# Designing a nanobody against a bacterial carrier domain-containing protein

The target is a carrier domain-containing protein from bacteria: MSTLEHIKALLDSALGLNGRAQHFDRSTPLLGGVPELDSMAVVSLINEMEEQFDIVIDDDDVSAETFETVGALVDFVEHKNGA

The starting binder is a nanobody, numbered sequentially rather than by an antibody scheme: EVQLVESGGGLVQPGGSLRLSCAASGFSSIRSSFIHWVRRAPGKGEELVARILVFAGITYYADSVKGRFTISADISKNTAYLQMNSLRVEDTAVYYCARQSLRAVTGPFDFGGAHWGQGTLVTVSS

Folding the sequences together gives this model.
Amino acid sequence: MSTLEHIKALLDSALGLNGRAQHFDRSTPLLGGVPELDSMAVVSLINEMEEQFDIVIDDDDVSAETFETVGALVDFVEHKNGA
Amino acid sequence: EVQLVESGGGLVQPGGSLRLSCAASGFSSIRSSFIHWVRRAPGKGEELVARILVFAGITYYADSVKGRFTISADISKNTAYLQMNSLRVEDTAVYYCARQSLRAVTGPFDFGGAHWGQGTLVTVSS
């Protein structure tokens, strides 16, 4: 399963989207585009990404750009994994 | 050591404006923080007025202040602000800022592990 497919499944579960993330692609806006992505959801996503991808995310690793689009989030995870 | 210093409180007439500041020191940056403004009025418990997740710019406002108050942050000055417009007598309270690290948050109204300022008094009166 690709990183994109993993991220879409994670978004679906973490944000409670009930399958809506199936239709997301790399260009899909997250911050400002998915109303379920509030401040608590950002914290939950960071925790879930660490757990599901077995990576370490320092507080200084993330920015608003990290959560700008689905593609930005995928690229961030792939960079941390070296994939 | 972490310190937060609130300023900008005072006496103002109804309909007036004040801007509160919360200057942080003793740590590198507020960027990966929640900054909360919490007020305590006589005879009432604590009320979360506004919150910002600084790096993402995501804000929350209590219904009682929505449209009148604006929270913001300036990372380069390590300072958060609360712009309070159209003030009412009911806004009279001691206003506290609190900083909570990104990972300490366990719920939207849980301030566990937060660092608190000493508070600044806002009095709205004729």

Every structure and every effect on binding described here is computed, not measured in an experiment.

## CDR2 and CDR3 at the target surface

What is the effect of the binder mutation Ile58→Tyr on binding?

Prediction: Positive. In CDR2, isoleucine rests against target Leu31, Asp38 and Ser39. Tyrosine keeps these contacts, reaches target Leu37, and hydrogen-bonds to the backbone of target Gly32 and Leu37. Nearby binder Phe55 also gains contacts, suggesting that the larger ring seats the loop better. Tyr58 is carried forward.

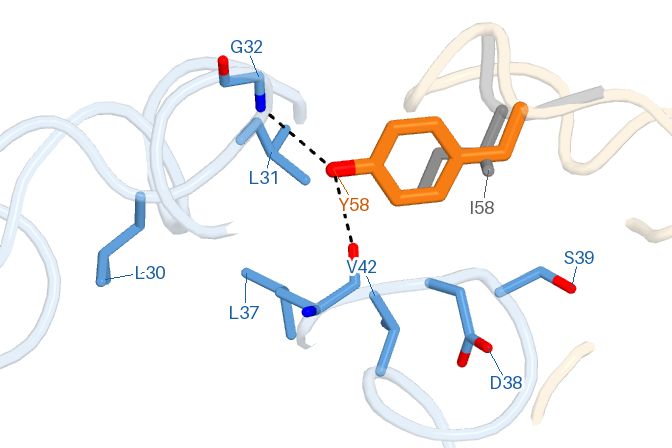
Ile58→Tyr, with the old side chain gray, the new one orange, and target residues including Leu31, Gly32 and Leu37 blue. Dashes in these pictures mark polar contacts in a single prediction; only those that persist from model to model count as bonds in the text.

Could Ser28→Lys, Leu53→Asp and Arg103→Lys together weaken the interaction?

Prediction: Yes, probably severely. No reliable complex emerges. Binder Leu53 normally lies against target Ser39 and Val42, where burying a carboxylate could be costly, although this design cannot separate the three mutations.

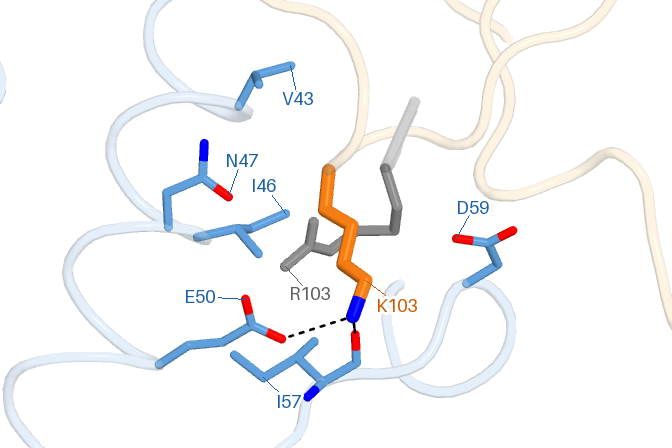
Arg103→Lys beside target Ile46, Asn47, Glu50 and Ile57.

Does combining Leu102→Ile, Arg103→Lys and Pro108→Gly favour binding or disfavour it?

Prediction: Neither, it seems. In CDR3, isoleucine still meets target Val43 and Ile46, while glycine only grazes target Met40. Lysine preserves arginine's salt bridge to target Glu50 and hydrogen bond to the target Ile57 backbone, which may explain the tolerance. These mutations are not kept.

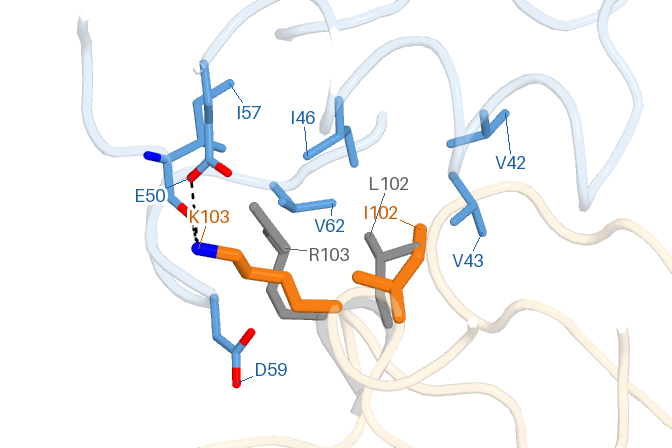
Arg103→Lys and Leu102→Ile with target Val43, Ile46 and Glu50.

Is Arg103→Thr a neutral change as far as binding goes?

Prediction: No, it is highly detrimental. Arginine lies along target Ile46 and bonds with target Asn47, Glu50 and Ile57, whereas threonine merely brushes the two isoleucines. Since lysine is tolerated, the position appears to need reach and positive charge.

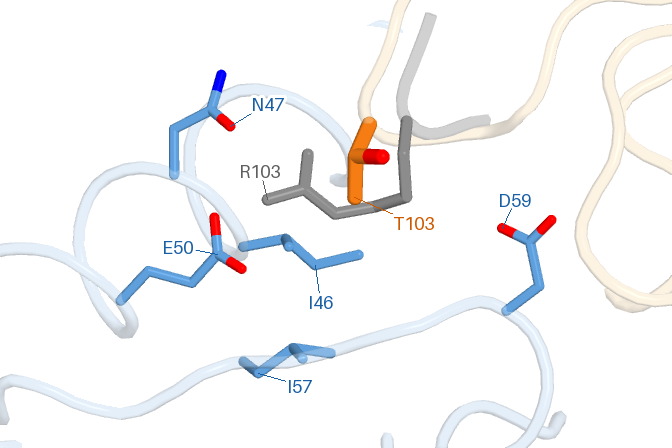
Arg103→Thr near target Ile46, Asn47, Glu50 and Ile57.

Does a design with Ser28→Thr, Ala56→Gly and Leu102→Tyr bind more tightly than the best design so far?

Prediction: No, binding should be much weaker. Its placement on the target is uncertain. Tyrosine may be too bulky for leucine's place among target Val43, Ile46 and Val62, and glycine removes a methyl group beside target Leu31. Either could contribute.

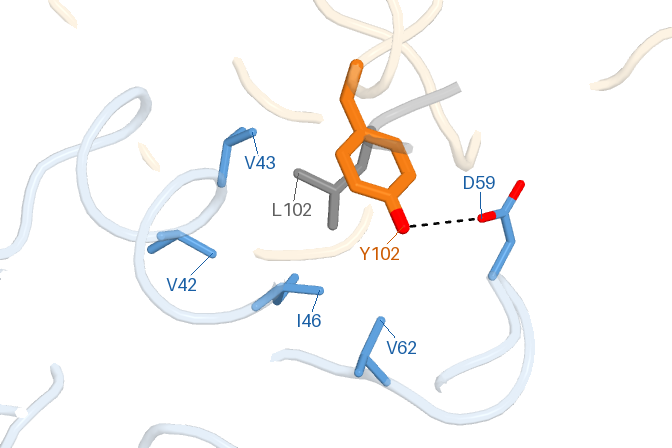
Leu102→Tyr among target Val43, Ile46 and Val62.

## CDR1 and the target's aspartates

Is Ser32→Lys expected to enhance or reduce affinity?

Prediction: To reduce it sharply. Serine hydrogen-bonds to the backbone of target Asp59 and Val62. Lysine instead reaches target Glu50 and Ile57, and binder Ser101 loses its bond to target Asp59. The new salt bridge to the glutamate apparently cannot replace the close fit of a small residue.

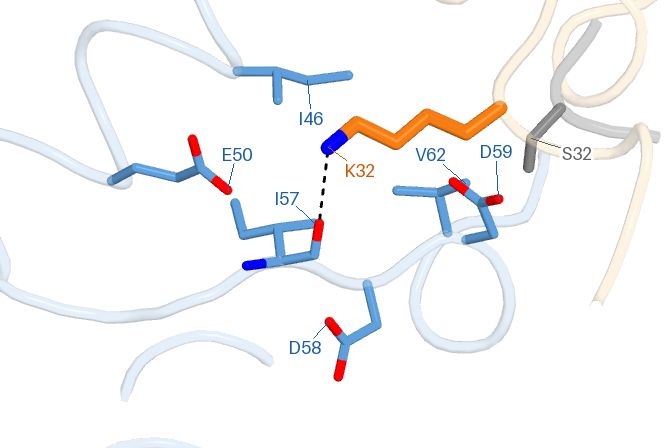
Ser32→Lys with target Glu50, Ile57, Asp59 and Val62.

What is the effect of Ser28→Lys with Ser32→Asn on binding?

Prediction: Strongly negative. Lysine scarcely reaches target Asp60, and asparagine retains serine's backbone bonds. Binder Arg31 and Phe55 both lose contact with target Val62, which hints at crowding, but the contacts do not fully explain so large a drop.

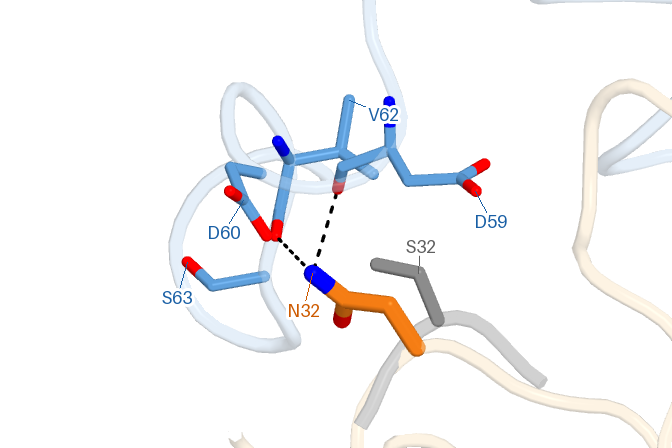
Ser32→Asn beside target Asp59, Asp60 and Val62.

## Hydrophobic contacts and the interface rim

Could Tyr58→Phe with Leu102→Ile weaken the interaction?

Prediction: Unlikely; the pair should strengthen it. Phenylalanine gives up tyrosine's hydrogen bonds but still covers target Leu31, Leu37, Asp38 and Ser39, suggesting that the ring matters more than the hydroxyl. Isoleucine keeps target Val43 and Ile46 while losing Val62. Neither mutation can take sole credit, and both are carried forward.

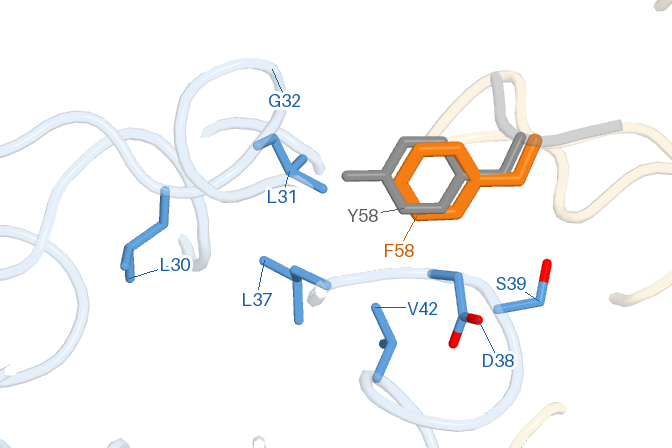
Tyr58→Phe against target Leu31, Leu37, Asp38 and Ser39.

Do Arg51→Leu, Thr106→Ser and Phe111→Leu together favour binding or disfavour it?

Prediction: They favour it. None of the original residues touches the target consistently, and of the replacements only Ser106 skims target Met40 and Val43. Elsewhere, binder Ser32, Phe55 and Pro108 gain contacts while Val105 loses its packing. The benefit may be indirect, as the contacts offer no clear cause. All three join the best design so far.

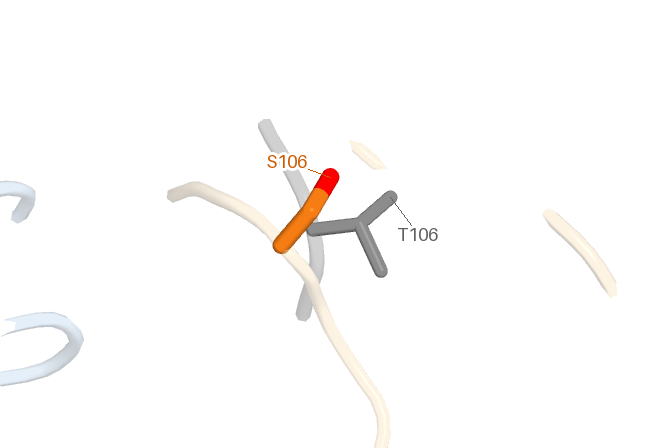
Thr106→Ser, with no target residue close enough to be drawn.

Is the combination of Phe55→Ser, Ala56→Glu and Ser106→Ile neutral for binding?

Prediction: No, it is very damaging. The model finds no dependable bound arrangement. Binder Phe55 ordinarily sits among target Leu31, Val42, Val62, Ser63, Ala64 and Phe67. Removing its ring and adding a charge next door probably suits this largely nonpolar patch poorly.

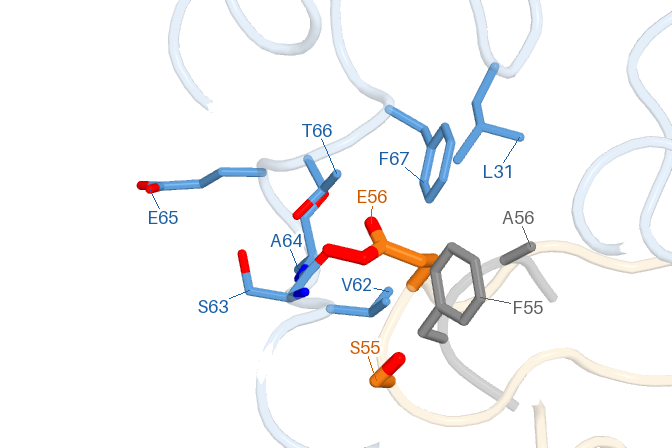
Phe55→Ser and Ala56→Glu with target Leu31, Val62 and Phe67.

Does a design with Ile102→Leu, Ser106→Leu and Pro108→Trp bind more tightly than the best design so far?

Prediction: No, far more weakly. It lacks a convincing docked structure. Leucine at binder position 102 is accommodated in earlier designs, so suspicion falls on the added bulk at 106 and 108, near target Ser39, Met40 and Val43.

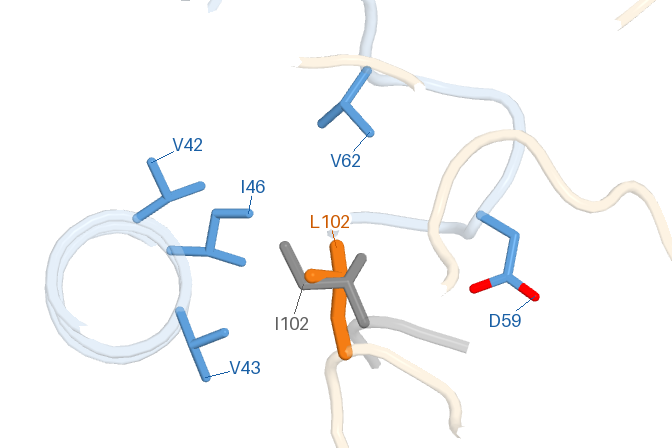
Ile102→Leu near target Val43, Ile46 and Val62.

## Contacts across the three binder loops

Are Ser32→Arg, Leu53→Gly and Phe58→Gln together expected to enhance or reduce affinity?

Prediction: To reduce it greatly. The new contacts cannot be assigned reliably. The design removes leucine from target Val42, takes the aromatic ring away from target Leu31 and Leu37, and puts a long side chain in serine's place. Any of these might be responsible.

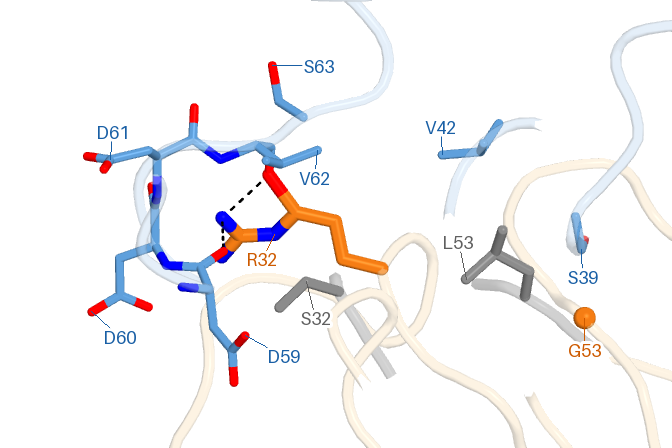
Ser32→Arg and Leu53→Gly with target Ser39, Val42, Asp59 and Val62.

What effect do Ser32→Phe and Pro108→Leu have on binding?

Prediction: A strongly negative one. No trustworthy complex is found. Phenylalanine lacks the hydroxyl that serine offers the target Asp59 backbone, and leucine may fit less well than proline against target Ser39 and Met40. Their effects are not separated.

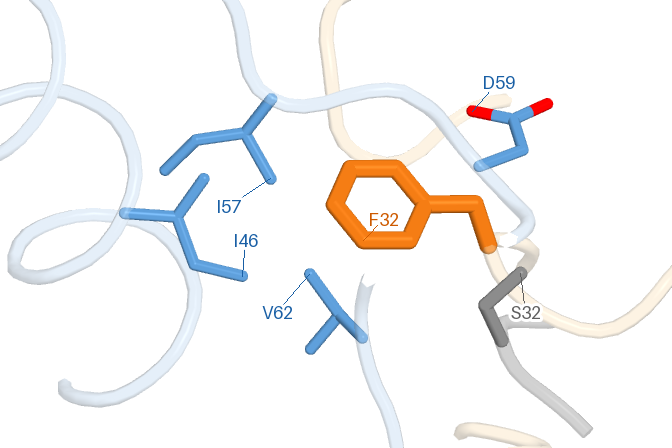
Ser32→Phe among target Ile46, Ile57, Asp59 and Val62.

Could Ser28→Tyr, Arg31→Met and Phe55→Ser weaken the interaction?

Prediction: Yes, likely by a wide margin. The bound geometry is unresolved. In the best design so far, binder Ser28 hydrogen-bonds to target Asp60, and binder Arg31 to the backbone of target Asp60 and Val62. These bonds are put at risk just as the Phe55 ring is removed.

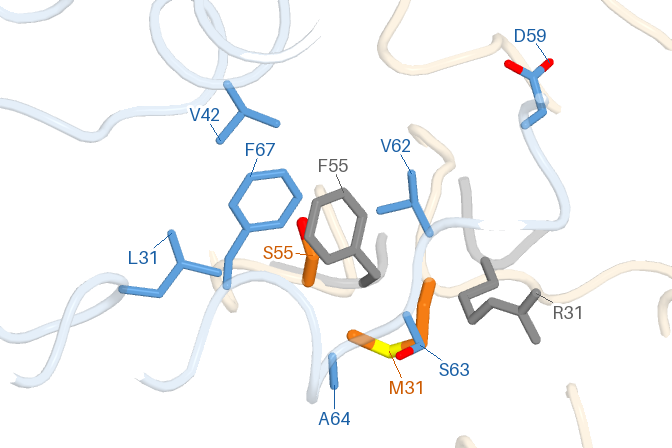
Phe55→Ser and Arg31→Met near target Val62, Ser63 and Phe67.

Does Phe55→Gln with Arg99→Gln favour binding or disfavour it?

Prediction: It heavily disfavours it. No clear binding mode appears. One glutamine brings a polar amide to the target's nonpolar patch, and the other removes the charge that pairs with target Asp59. Both are plausible costs.

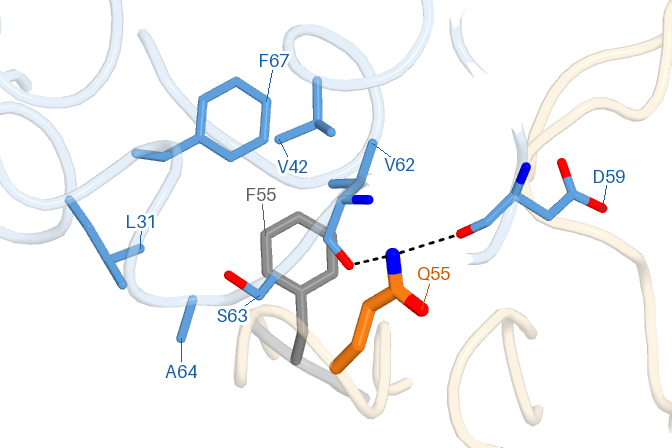
Phe55→Gln with target Leu31, Val42, Val62 and Phe67.

Is Phe55→Leu alone a neutral change for binding?

Prediction: No, it is severely detrimental. Although leucine is hydrophobic, the binder can no longer be placed with confidence. This single mutation suggests that the patch around target Val62 and Phe67 needs the size and flat shape of an aromatic ring.

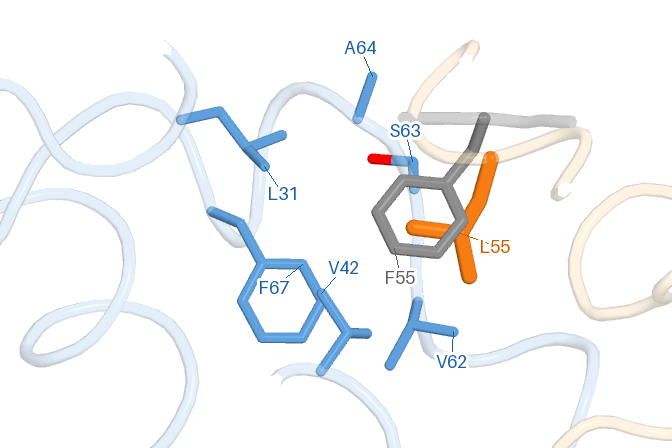
Phe55→Leu among target Leu31, Val62, Ala64 and Phe67.

Does a design with Ser101→Tyr and Arg103→Tyr bind more tightly than the best design so far?

Prediction: No, binding should be far weaker. Binder Tyr101 keeps a hydrogen bond to target Asp59. Binder Tyr103 rests on target Val43, Ile46 and Asn47 but forfeits the Glu50 salt bridge and arginine's hydrogen bonds, and CDR1 loses its bonds to target Asp60. Packing seems a poor substitute for these polar links.

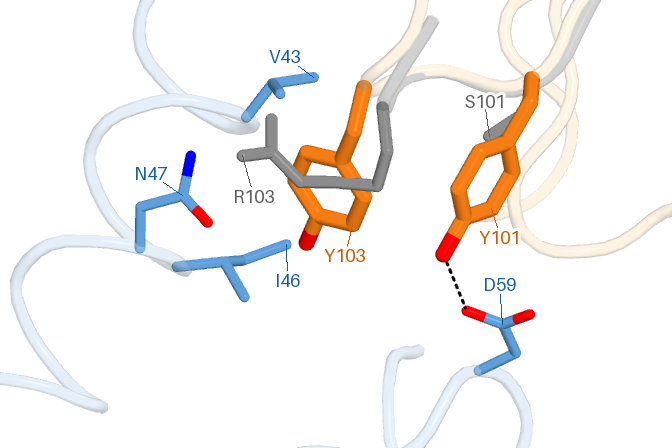
Arg103→Tyr and Ser101→Tyr near target Val43, Ile46, Asn47 and Asp59, with the old binder laid onto the new pose.

## The whole interface

The best design overall carries Arg51→Leu, Ile58→Phe, Leu102→Ile, Thr106→Ser and Phe111→Leu. Its interface is confidently modelled, and it is predicted to bind far better than the starting nanobody.

Its sequence is: EVQLVESGGGLVQPGGSLRLSCAASGFSSIRSSFIHWVRRAPGKGEELVALILVFAGFTYYADSVKGRFTISADISKNTAYLQMNSLRVEDTAVYYCARQSIRAVSGPFDLGGAHWGQGTLVTVSS

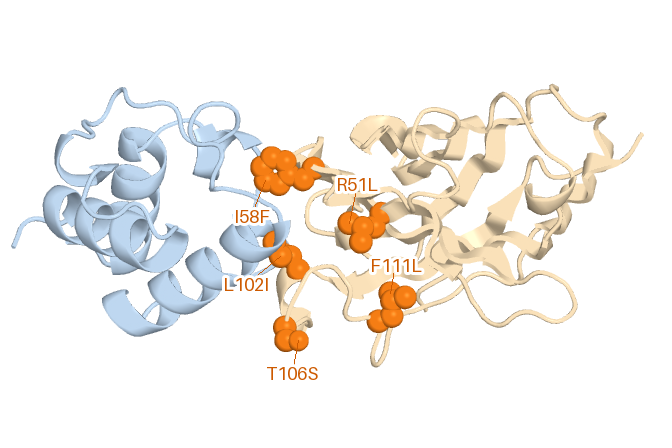
The final complex, with the target pale blue, the binder pale orange, and side chains that differ from the start as orange spheres.

The predictions favour a binder that covers the target's nonpolar surface with aromatic rings: Phe55 against target Val62 and Phe67, and phenylalanine or tyrosine at 58 against target Leu31 and Leu37. Aliphatic side chains complete the packing, with binder Leu53 on target Val42 and isoleucine or leucine at 102 on target Val43 and Ile46.

For the target's acidic residues, they favour a long, positive side chain at binder position 103, facing target Glu50. The best design also keeps binder Arg99, Ser101 and the small Ser32 around target Asp59, with binder Ser28 and Arg31 bonding to target Asp60.

They argue most directly against replacing Phe55, enlarging Ser32 or removing the charge at 103. Aspartate or glycine at 53, tyrosine at 102 and bulky residues at 106 or 108 also look worth avoiding, although that evidence comes only from combined mutations.